Interviewer: The target is an MPN domain-containing protein from Gammaproteobacteria: MQHALANRQHETFAVLYLNNQHAILDMEELFQGTIDAASVYPREVVRHVLNKGAAAVILCHNHPSGSTQASQADIQITRRLQSALELIDVRVLDHLIVAGSHVVSFTEQGLM

The starting nanobody, numbered sequentially, is: EVQLVESGGGLVQAGGSLRLSCVASGIDIGLSFNAWYRQPPGNERDWVATIVSGYTGYADSVKGRFTVSRDNAKNTLYLQMNSLEPEDTATYYCWDGWNKIWGQGTLVTVSS

This is the structural model for those sequences.
Amino acid sequence: MQHALANRQHETFAVLYLNNQHAILDMEELFQGTIDAASVYPREVVRHVLNKGAAAVILCHNHPSGSTQASQADIQITRRLQSALELIDVRVLDHLIVAGSHVVSFTEQGLM
Amino acid sequence: EVQLVESGGGLVQAGGSLRLSCVASGIDIGLSFNAWYRQPPGNERDWVATIVSGYTGYADSVKGRFTVSRDNAKNTLYLQMNSLEPEDTATYYCWDGWNKIWGQGTLVTVSS
Repeated sequence: MQHALANRQHETFAVLYLNNQHAILDMEELFQGTIDAASVYPREVVRHVLNKGAAAVILCHNHPSGSTQASQADIQITRRLQSALELIDVRVLDHLIVAGSHVVSFTEQGLM
Repeated sequence: EVQLVESGGGLVQAGGSLRLSCVASGIDIGLSFNAWYRQPPGNERDWVATIVSGYTGYADSVKGRFTVSRDNAKNTLYLQMNSLEPEDTATYYCWDGWNKIWGQGTLVTVSS
């Protein structure tokens, strides 16, 4: 049984893959540990996006502490991934932070 | 602990409308990845609609006729189905992507 990011004890970075109609193609947990430029690898995200045939993604990660606040590292990695995926015509629609039962959206917060 | 309960199905004549409900417990539905699927008699389960963050998506066969929405105060996901056709006959399931949990389904029968 796989649990959603809300129940993880470690920071986990996941990608939700969508087609052009926004059907959900898959969701994968790609990285564990502190989420920053040293732990999230754009080349791996690109590889998985191409393998899934995704036209768009939503980025997700959790804060096991329950904090709903996006860090500067979270913002920077989001921008890096947007840039990388834009080159292959894949949109990053949002980045969601999962903190317990709460989900915070970058787009709603004006962070992207 | 996370549960999804669909309701609102029934028998309706072609051209009619129904609104399906999916009441969630153990999760805040307004902060989740959700979809509606349907399983016509004797067939596989097909994607119908997605609601995630600020995005919605629809299968071509239902676009313009069906609308997915959420009511956070009632912790409920909805599928408004208009201009129903006999080929819309199916058991409709709601789905939560954070927990990868299905509801029990609600049967919709559309008669000529």

Designer: Every structure, gain, loss and neutral effect here is computed rather than measured.

Interviewer: After T50D and Y55E, how well is the nanobody predicted to bind?

Designer: Probably far less well. In CDR2, Thr50 hydrogen-bonds to the backbone of target His22 and touches Ile24, while Tyr55 lies against His22 and Leu93. The variant has no reliable placement, perhaps because burying carboxylates beside hydrophobic residues is costly.

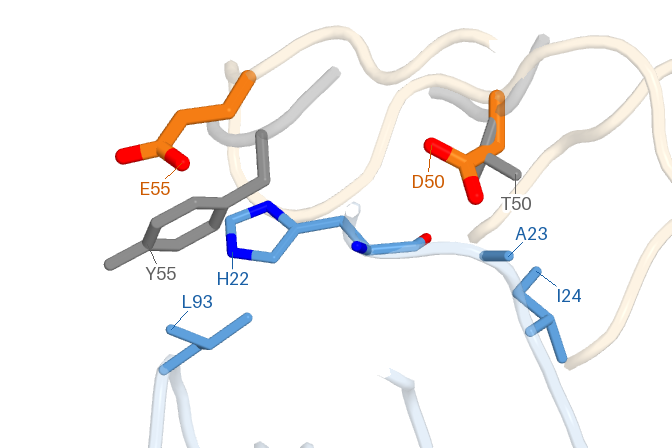
T50D and Y55E near target His22, Ile24 and Leu93, with old side chains gray, new ones orange and target residues blue. Only one of the repeated predictions is pictured each time, with dashes for its possible hydrogen bonds; the text goes by what most predictions agree on, which may be fewer bonds.

Interviewer: Might the S32T, Y55H, G97E variant be expected to bind more poorly?

Designer: No, it is expected to bind better, so all three stay. Thr32 makes no steady contact, and His55 keeps target Leu93 but loses His22. In CDR3, Glu97 reaches target Ile24, Asp26 and Met27, hydrogen-bonding to the Met27 backbone. That may outweigh repulsion from Asp26.

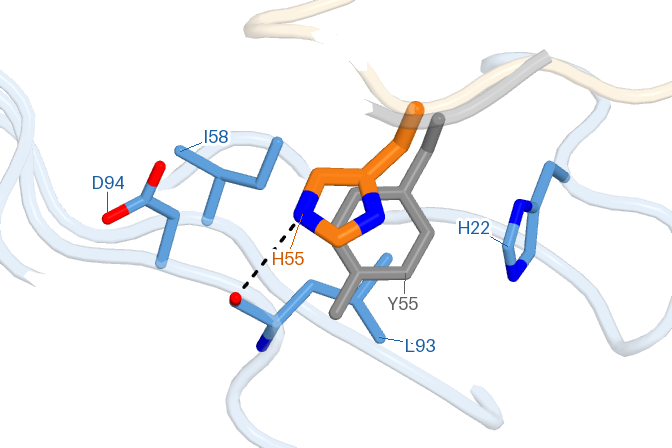
Y55H near target His22, Leu93 and Asp94.

Interviewer: Is weaker binding predicted with L31N and N99L?

Designer: No, comparable binding is predicted, and neither is kept. In CDR1, Asn31 trades leucine's contacts with target Ser101 and His102 for a hydrogen bond to the Val103 backbone, possibly an even exchange. Binder position 99 only grazes the target either way.

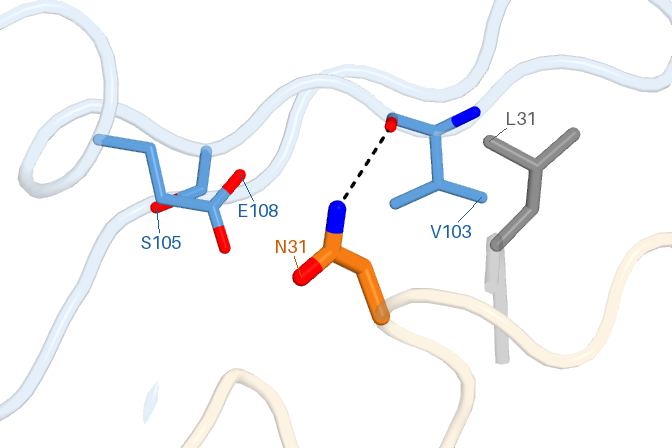
L31N near target Val103, Ser105 and Glu108, with the old binder laid onto the new pose.

Interviewer: Would G30D, F33E and G57N make the predicted binding weaker or stronger?

Designer: Much weaker, most likely, with no dependable pose. Both glycines only skim the target, but Phe33 covers its Leu16, Met27, Cys60 and Leu96. That hydrophobic patch probably suits a charge badly, though the other swaps may contribute.

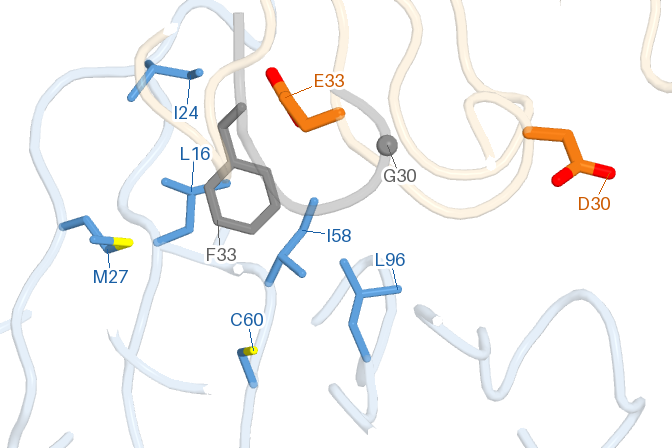
F33E and G30D with target Leu16, Met27, Cys60 and Leu96.

Interviewer: Say we introduce I27L and T56S. Gain, loss or no real change?

Designer: No real change is predicted, and neither stays. Leu27 loses only a faint touch on target His3. Binder position 56 bonds to target His22 through its backbone, which serine preserves.

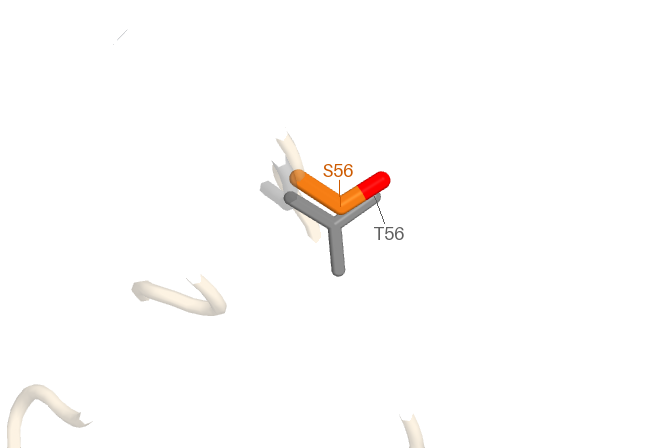
T56S, with no target residue close enough to be drawn.

Interviewer: Do G54L and W98R weaken the modelled interaction?

Designer: No, it is predicted to tighten, and both join the best design so far. Leu54 reaches Glu108 on a target helix, where glycine had no steady contact. Arg98 merely brushes target Met27, giving up tryptophan's packing on His3, Ala4, Leu5 and Cys60. The leucine may help, but the contacts don't readily explain the gain.

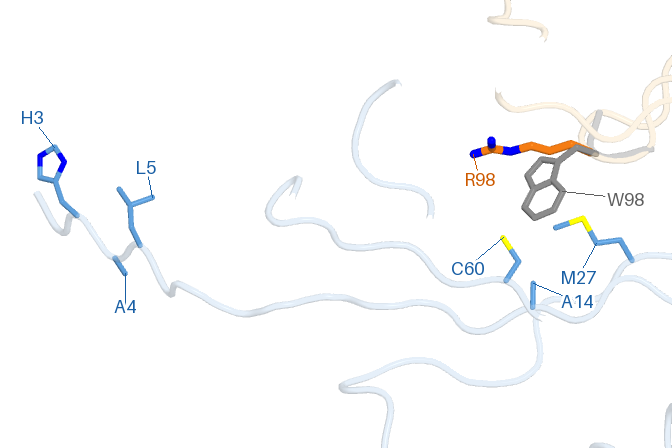
W98R near target His3, Leu5, Met27 and Cys60.

Interviewer: How well is it expected to bind after G57A and E97K?

Designer: Probably far less well, and the pose becomes uncertain. Lysine might seem a natural partner for target Asp26, but it replaces a glutamate that bonds to the Met27 backbone. Alanine could also disturb CDR2 beside target Gln21 and His22.

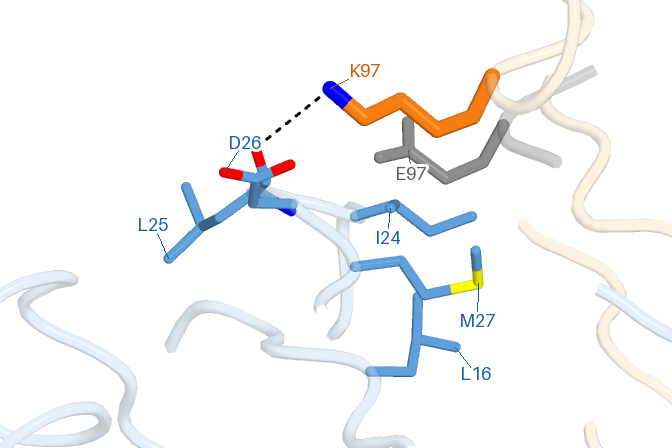
E97K near target Ile24, Asp26 and Met27.

Interviewer: Is poorer binding expected from L54R, H55Y and E97G?

Designer: Yes, much poorer. Arg54 and Tyr55 both add hydrogen bonds to target Thr107, and Tyr55 keeps histidine's bond to Asp94. Gly97, however, loses the hold on target Ile24, Asp26 and Met27, which may matter more.

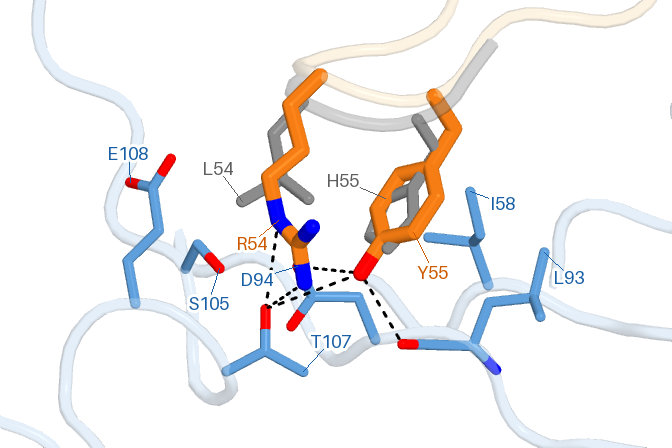
H55Y and L54R near target Leu93, Asp94, Thr107 and Glu108.

Interviewer: Would F33Y with H55S be expected to bind less well than the best design so far?

Designer: Yes, weaker binding is predicted. Tyr33 keeps target Leu16 and Met27 but loses Leu96. Ser55 seems too short to replace histidine against target Ile58, Leu93 and Asp94, although binder Ser53 picks up a bond to Asp94.

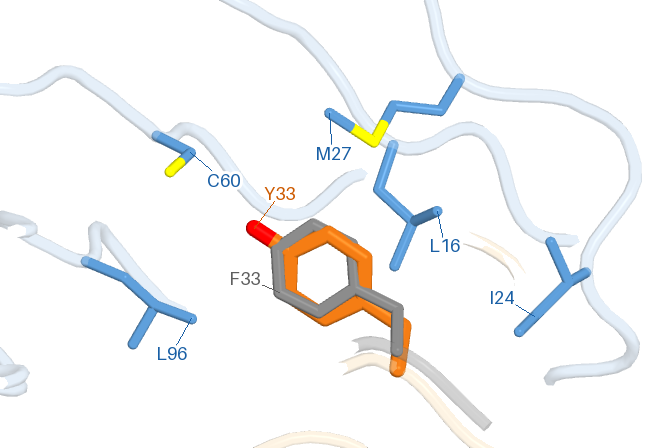
F33Y near target Leu16, Met27 and Leu96.

Interviewer: Is the computed binding weaker or stronger with L31T and G57I?

Designer: Far weaker, most likely, and no convincing complex emerges. Threonine replaces a leucine resting on target Ser101, His102 and Val103. Asparagine was tolerated there, so I suspect the bulky Ile57, where the loop may need glycine's flexibility.

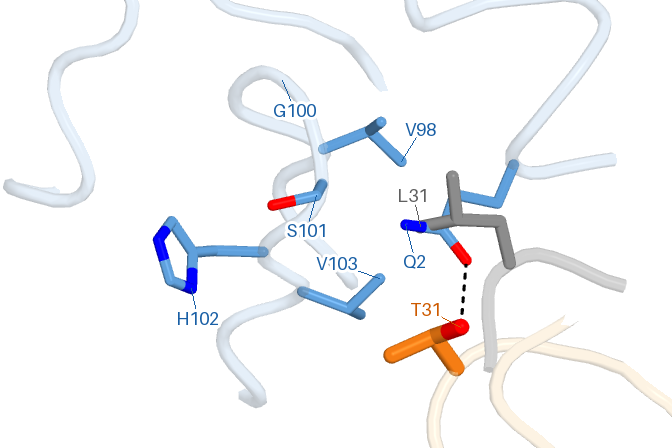
L31T near target Ser101, His102 and Val103.

Interviewer: Take D28E, S53G and Y58R. Gain, loss or no real change?

Designer: A predicted loss. Binder positions 28 and 58 remain marginal contacts. Gly53 gives up serine's packing on target Leu96 and might also loosen CDR2.

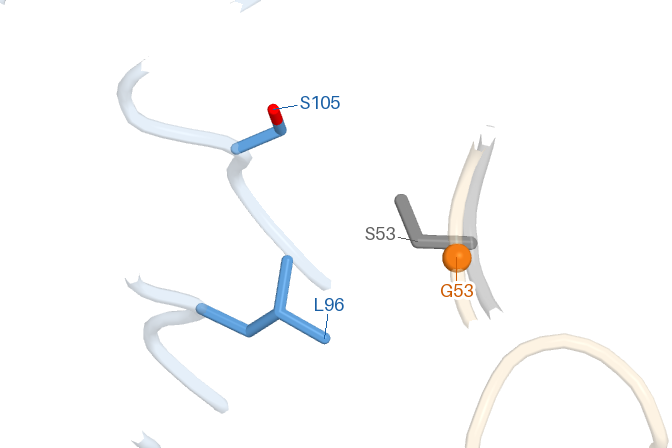
S53G near target Leu96 and Ser105.

Interviewer: Do L31N, F33P and R98F weaken the modelled interaction?

Designer: No, tighter binding is predicted, and all three carry forward. Where arginine made little contact, Phe98 nestles against target Met27, Cys60, Val98 and Val103. The smaller Pro33 keeps Leu16 and Leu96 but releases Met27, possibly making room. Asn31 bonds to target Glu108 and the Val103 backbone. It appeared in a neutral variant earlier, so any benefit may depend on its companions.

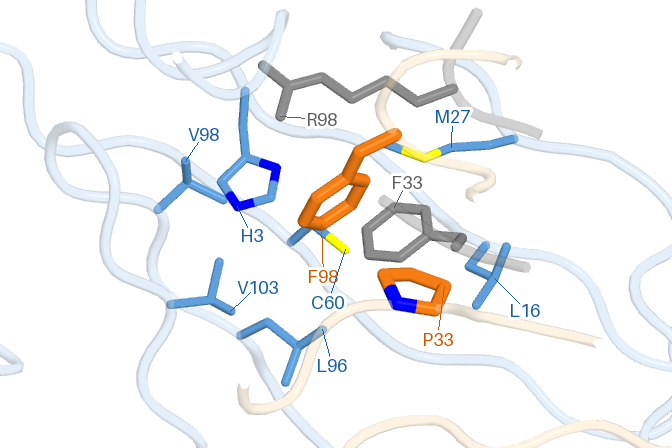
R98F and F33P near target Leu16, Met27, Cys60, Leu96 and Val103.

Interviewer: How does predicted binding fare after I27V and G57R?

Designer: Probably worse. Val27 draws away from target His3. Arg57 bonds to target His22, and binder Lys100 gains a salt bridge with Asp26. But binder Thr56 and Asp60 lose their bonds to His22 and Gln21, suggesting that this edge of the interface shifts.

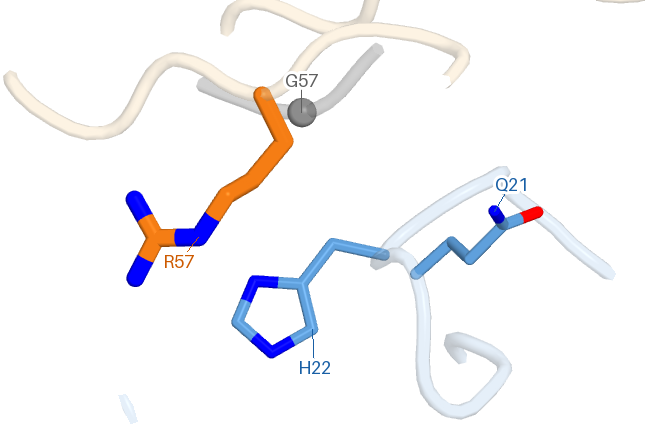
G57R beside target Gln21 and His22.

Interviewer: Might G26L, P33W and F98S be expected to bind more poorly?

Designer: Yes, far more poorly. Binder position 26 has no steady contact either way. Trp33 reaches target Met27 and Cys60 but loses Leu96, Ser98 abandons phenylalanine's packing, and Asn31 loses both hydrogen bonds. Bulk at 33 apparently cannot stand in for the ring at 98.

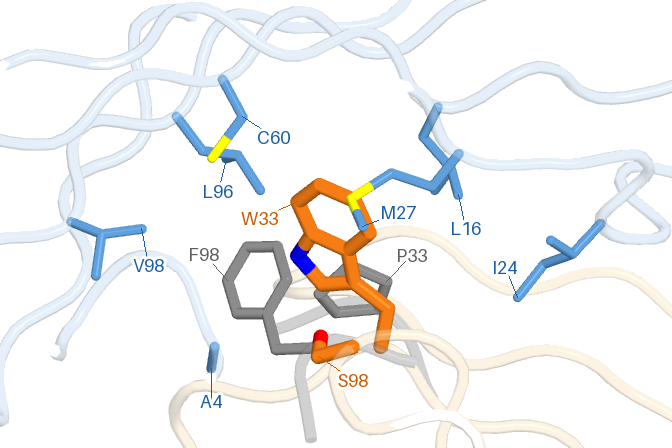
F98S and P33W near target Leu16, Met27, Cys60 and Val98.

Interviewer: Is weaker binding expected from T56K, G57Q and K100Q?

Designer: Yes, it is predicted to be much weaker. Gln57 gains a hydrogen bond to target His22, but Lys56 loses threonine's backbone bond to it, and Gln100 drops a faint contact with Asp26. Again, a side chain at 57 may disturb its neighbour.

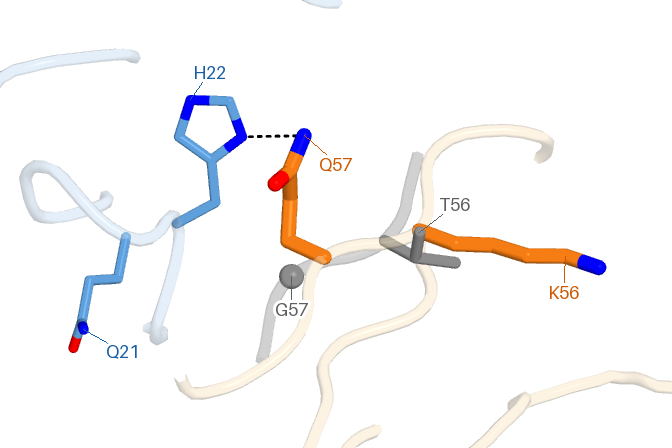
G57Q and T56K near target Gln21 and His22.

Interviewer: Would the S53R, H55M, W95M variant be predicted to bind more weakly or more strongly?

Designer: Far more weakly, most likely. Arg53 turns to target Thr107 and Glu108, and Met55 lies against His22 and Leu93. Both positions lose their hydrogen bonds to target Asp94, a plausible cause, and 55 also loses its bond to the Leu93 backbone. Met95 sheds only a light touch on target Ile24.

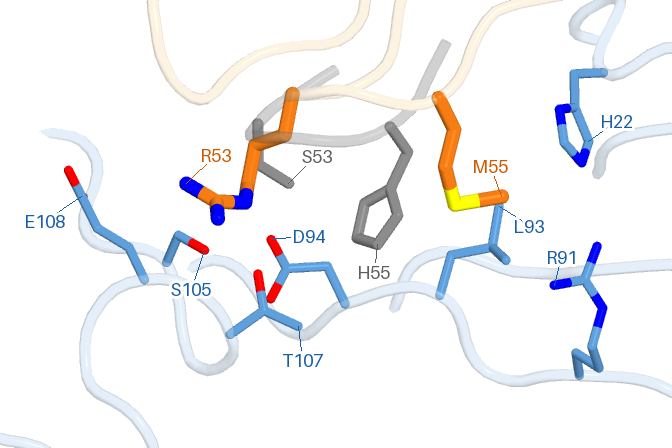
H55M and S53R near target Leu93, Asp94, Thr107 and Glu108.

Interviewer: Say we introduce N31S, V52P and F98H. Gain, loss or neither?

Designer: A large predicted loss. Ser31 and His98 leave target Val103 for the N-terminus, contacting Gln2 and Met1 respectively. Pro52 keeps target Ile58 and adds Leu16, but its neighbours lose their bonds to Asp94. The flexible chain end is probably a poor substitute for the hydrophobic patch.

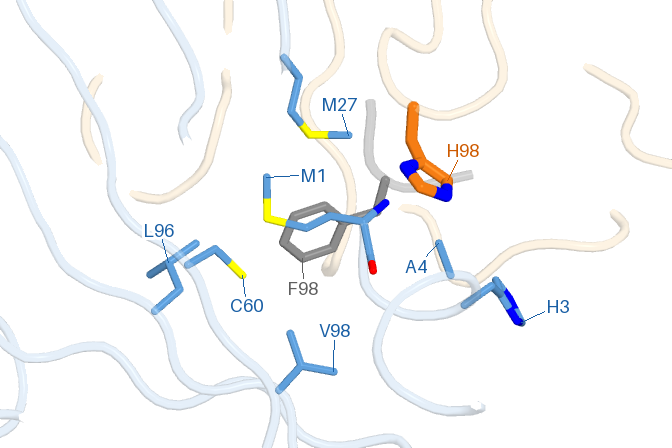
F98H near target Met1, Ala4, Met27 and Cys60.

Interviewer: Do N31R, S53Y and F98W weaken the modelled interaction?

Designer: Yes, in the prediction. Arg31 moves its backbone partner from target Val103 to Gly100. Tyr53 spreads across target Leu96, Val103, Ser105 and Glu108 but gives up Asp94. Trp98 keeps target Met27 yet swings toward Ala4 and Leu5, leaving Cys60, Val98 and Val103. The larger side chains seem to fit less well.

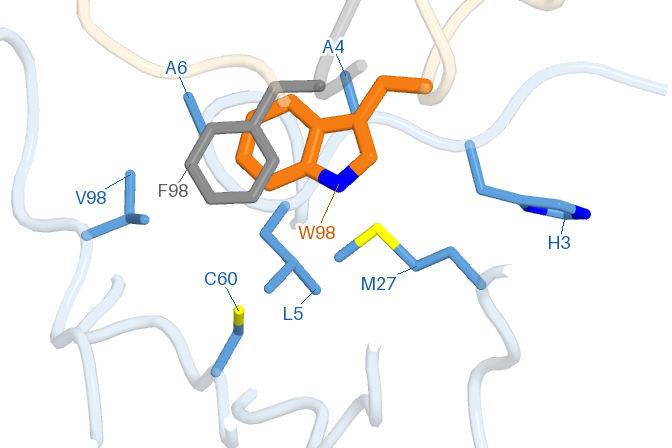
F98W near target Ala4, Leu5, Met27 and Cys60.

Interviewer: Which design comes out best overall?

Designer: The one carrying L31N, S32T, F33P, G54L, Y55H, G97E and W98F. It is predicted to bind far better than the start, with a confidently modelled interface: EVQLVESGGGLVQAGGSLRLSCVASGIDIGNTPNAWYRQPPGNERDWVATIVSLHTGYADSVKGRFTVSRDNAKNTLYLQMNSLEPEDTATYYCWDEFNKIWGQGTLVTVSS

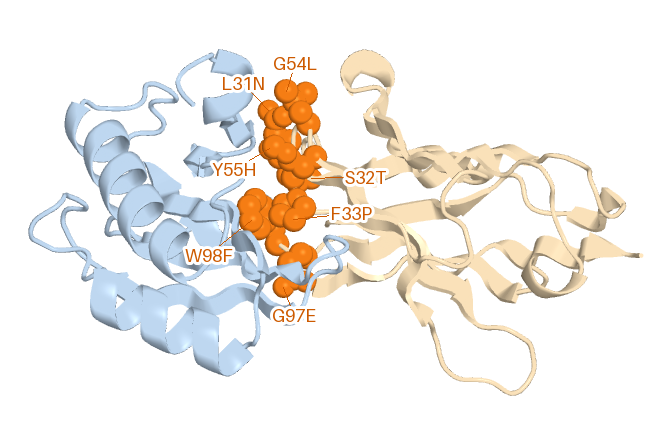
The final complex, with the target pale blue, the binder pale orange and side chains that differ from the start as orange spheres.

Interviewer: What does this target want from a binder?

Designer: The predictions favor nonpolar cover for its Leu16, Met27, Cys60, Leu96, Val98 and Val103, best supplied here by Pro33 and Phe98 together. Around that patch they favor hydrogen bonds: binder Ser53 and His55 to target Asp94, Asn31 to Val103 and Glu108, and Thr50, Thr56, Tyr58 and Asp60 to Gln21 and His22. Binder Glu97 should stay against target Ile24 and Met27 despite nearby Asp26, and Leu54 against the helix.

They disfavor acids at binder positions 33, 50 and 55, large side chains at 53, and replacing Glu97 or Gly57. Every variant altering Gly57 fares worse, but swaps always come in groups, so each position's share remains an inference.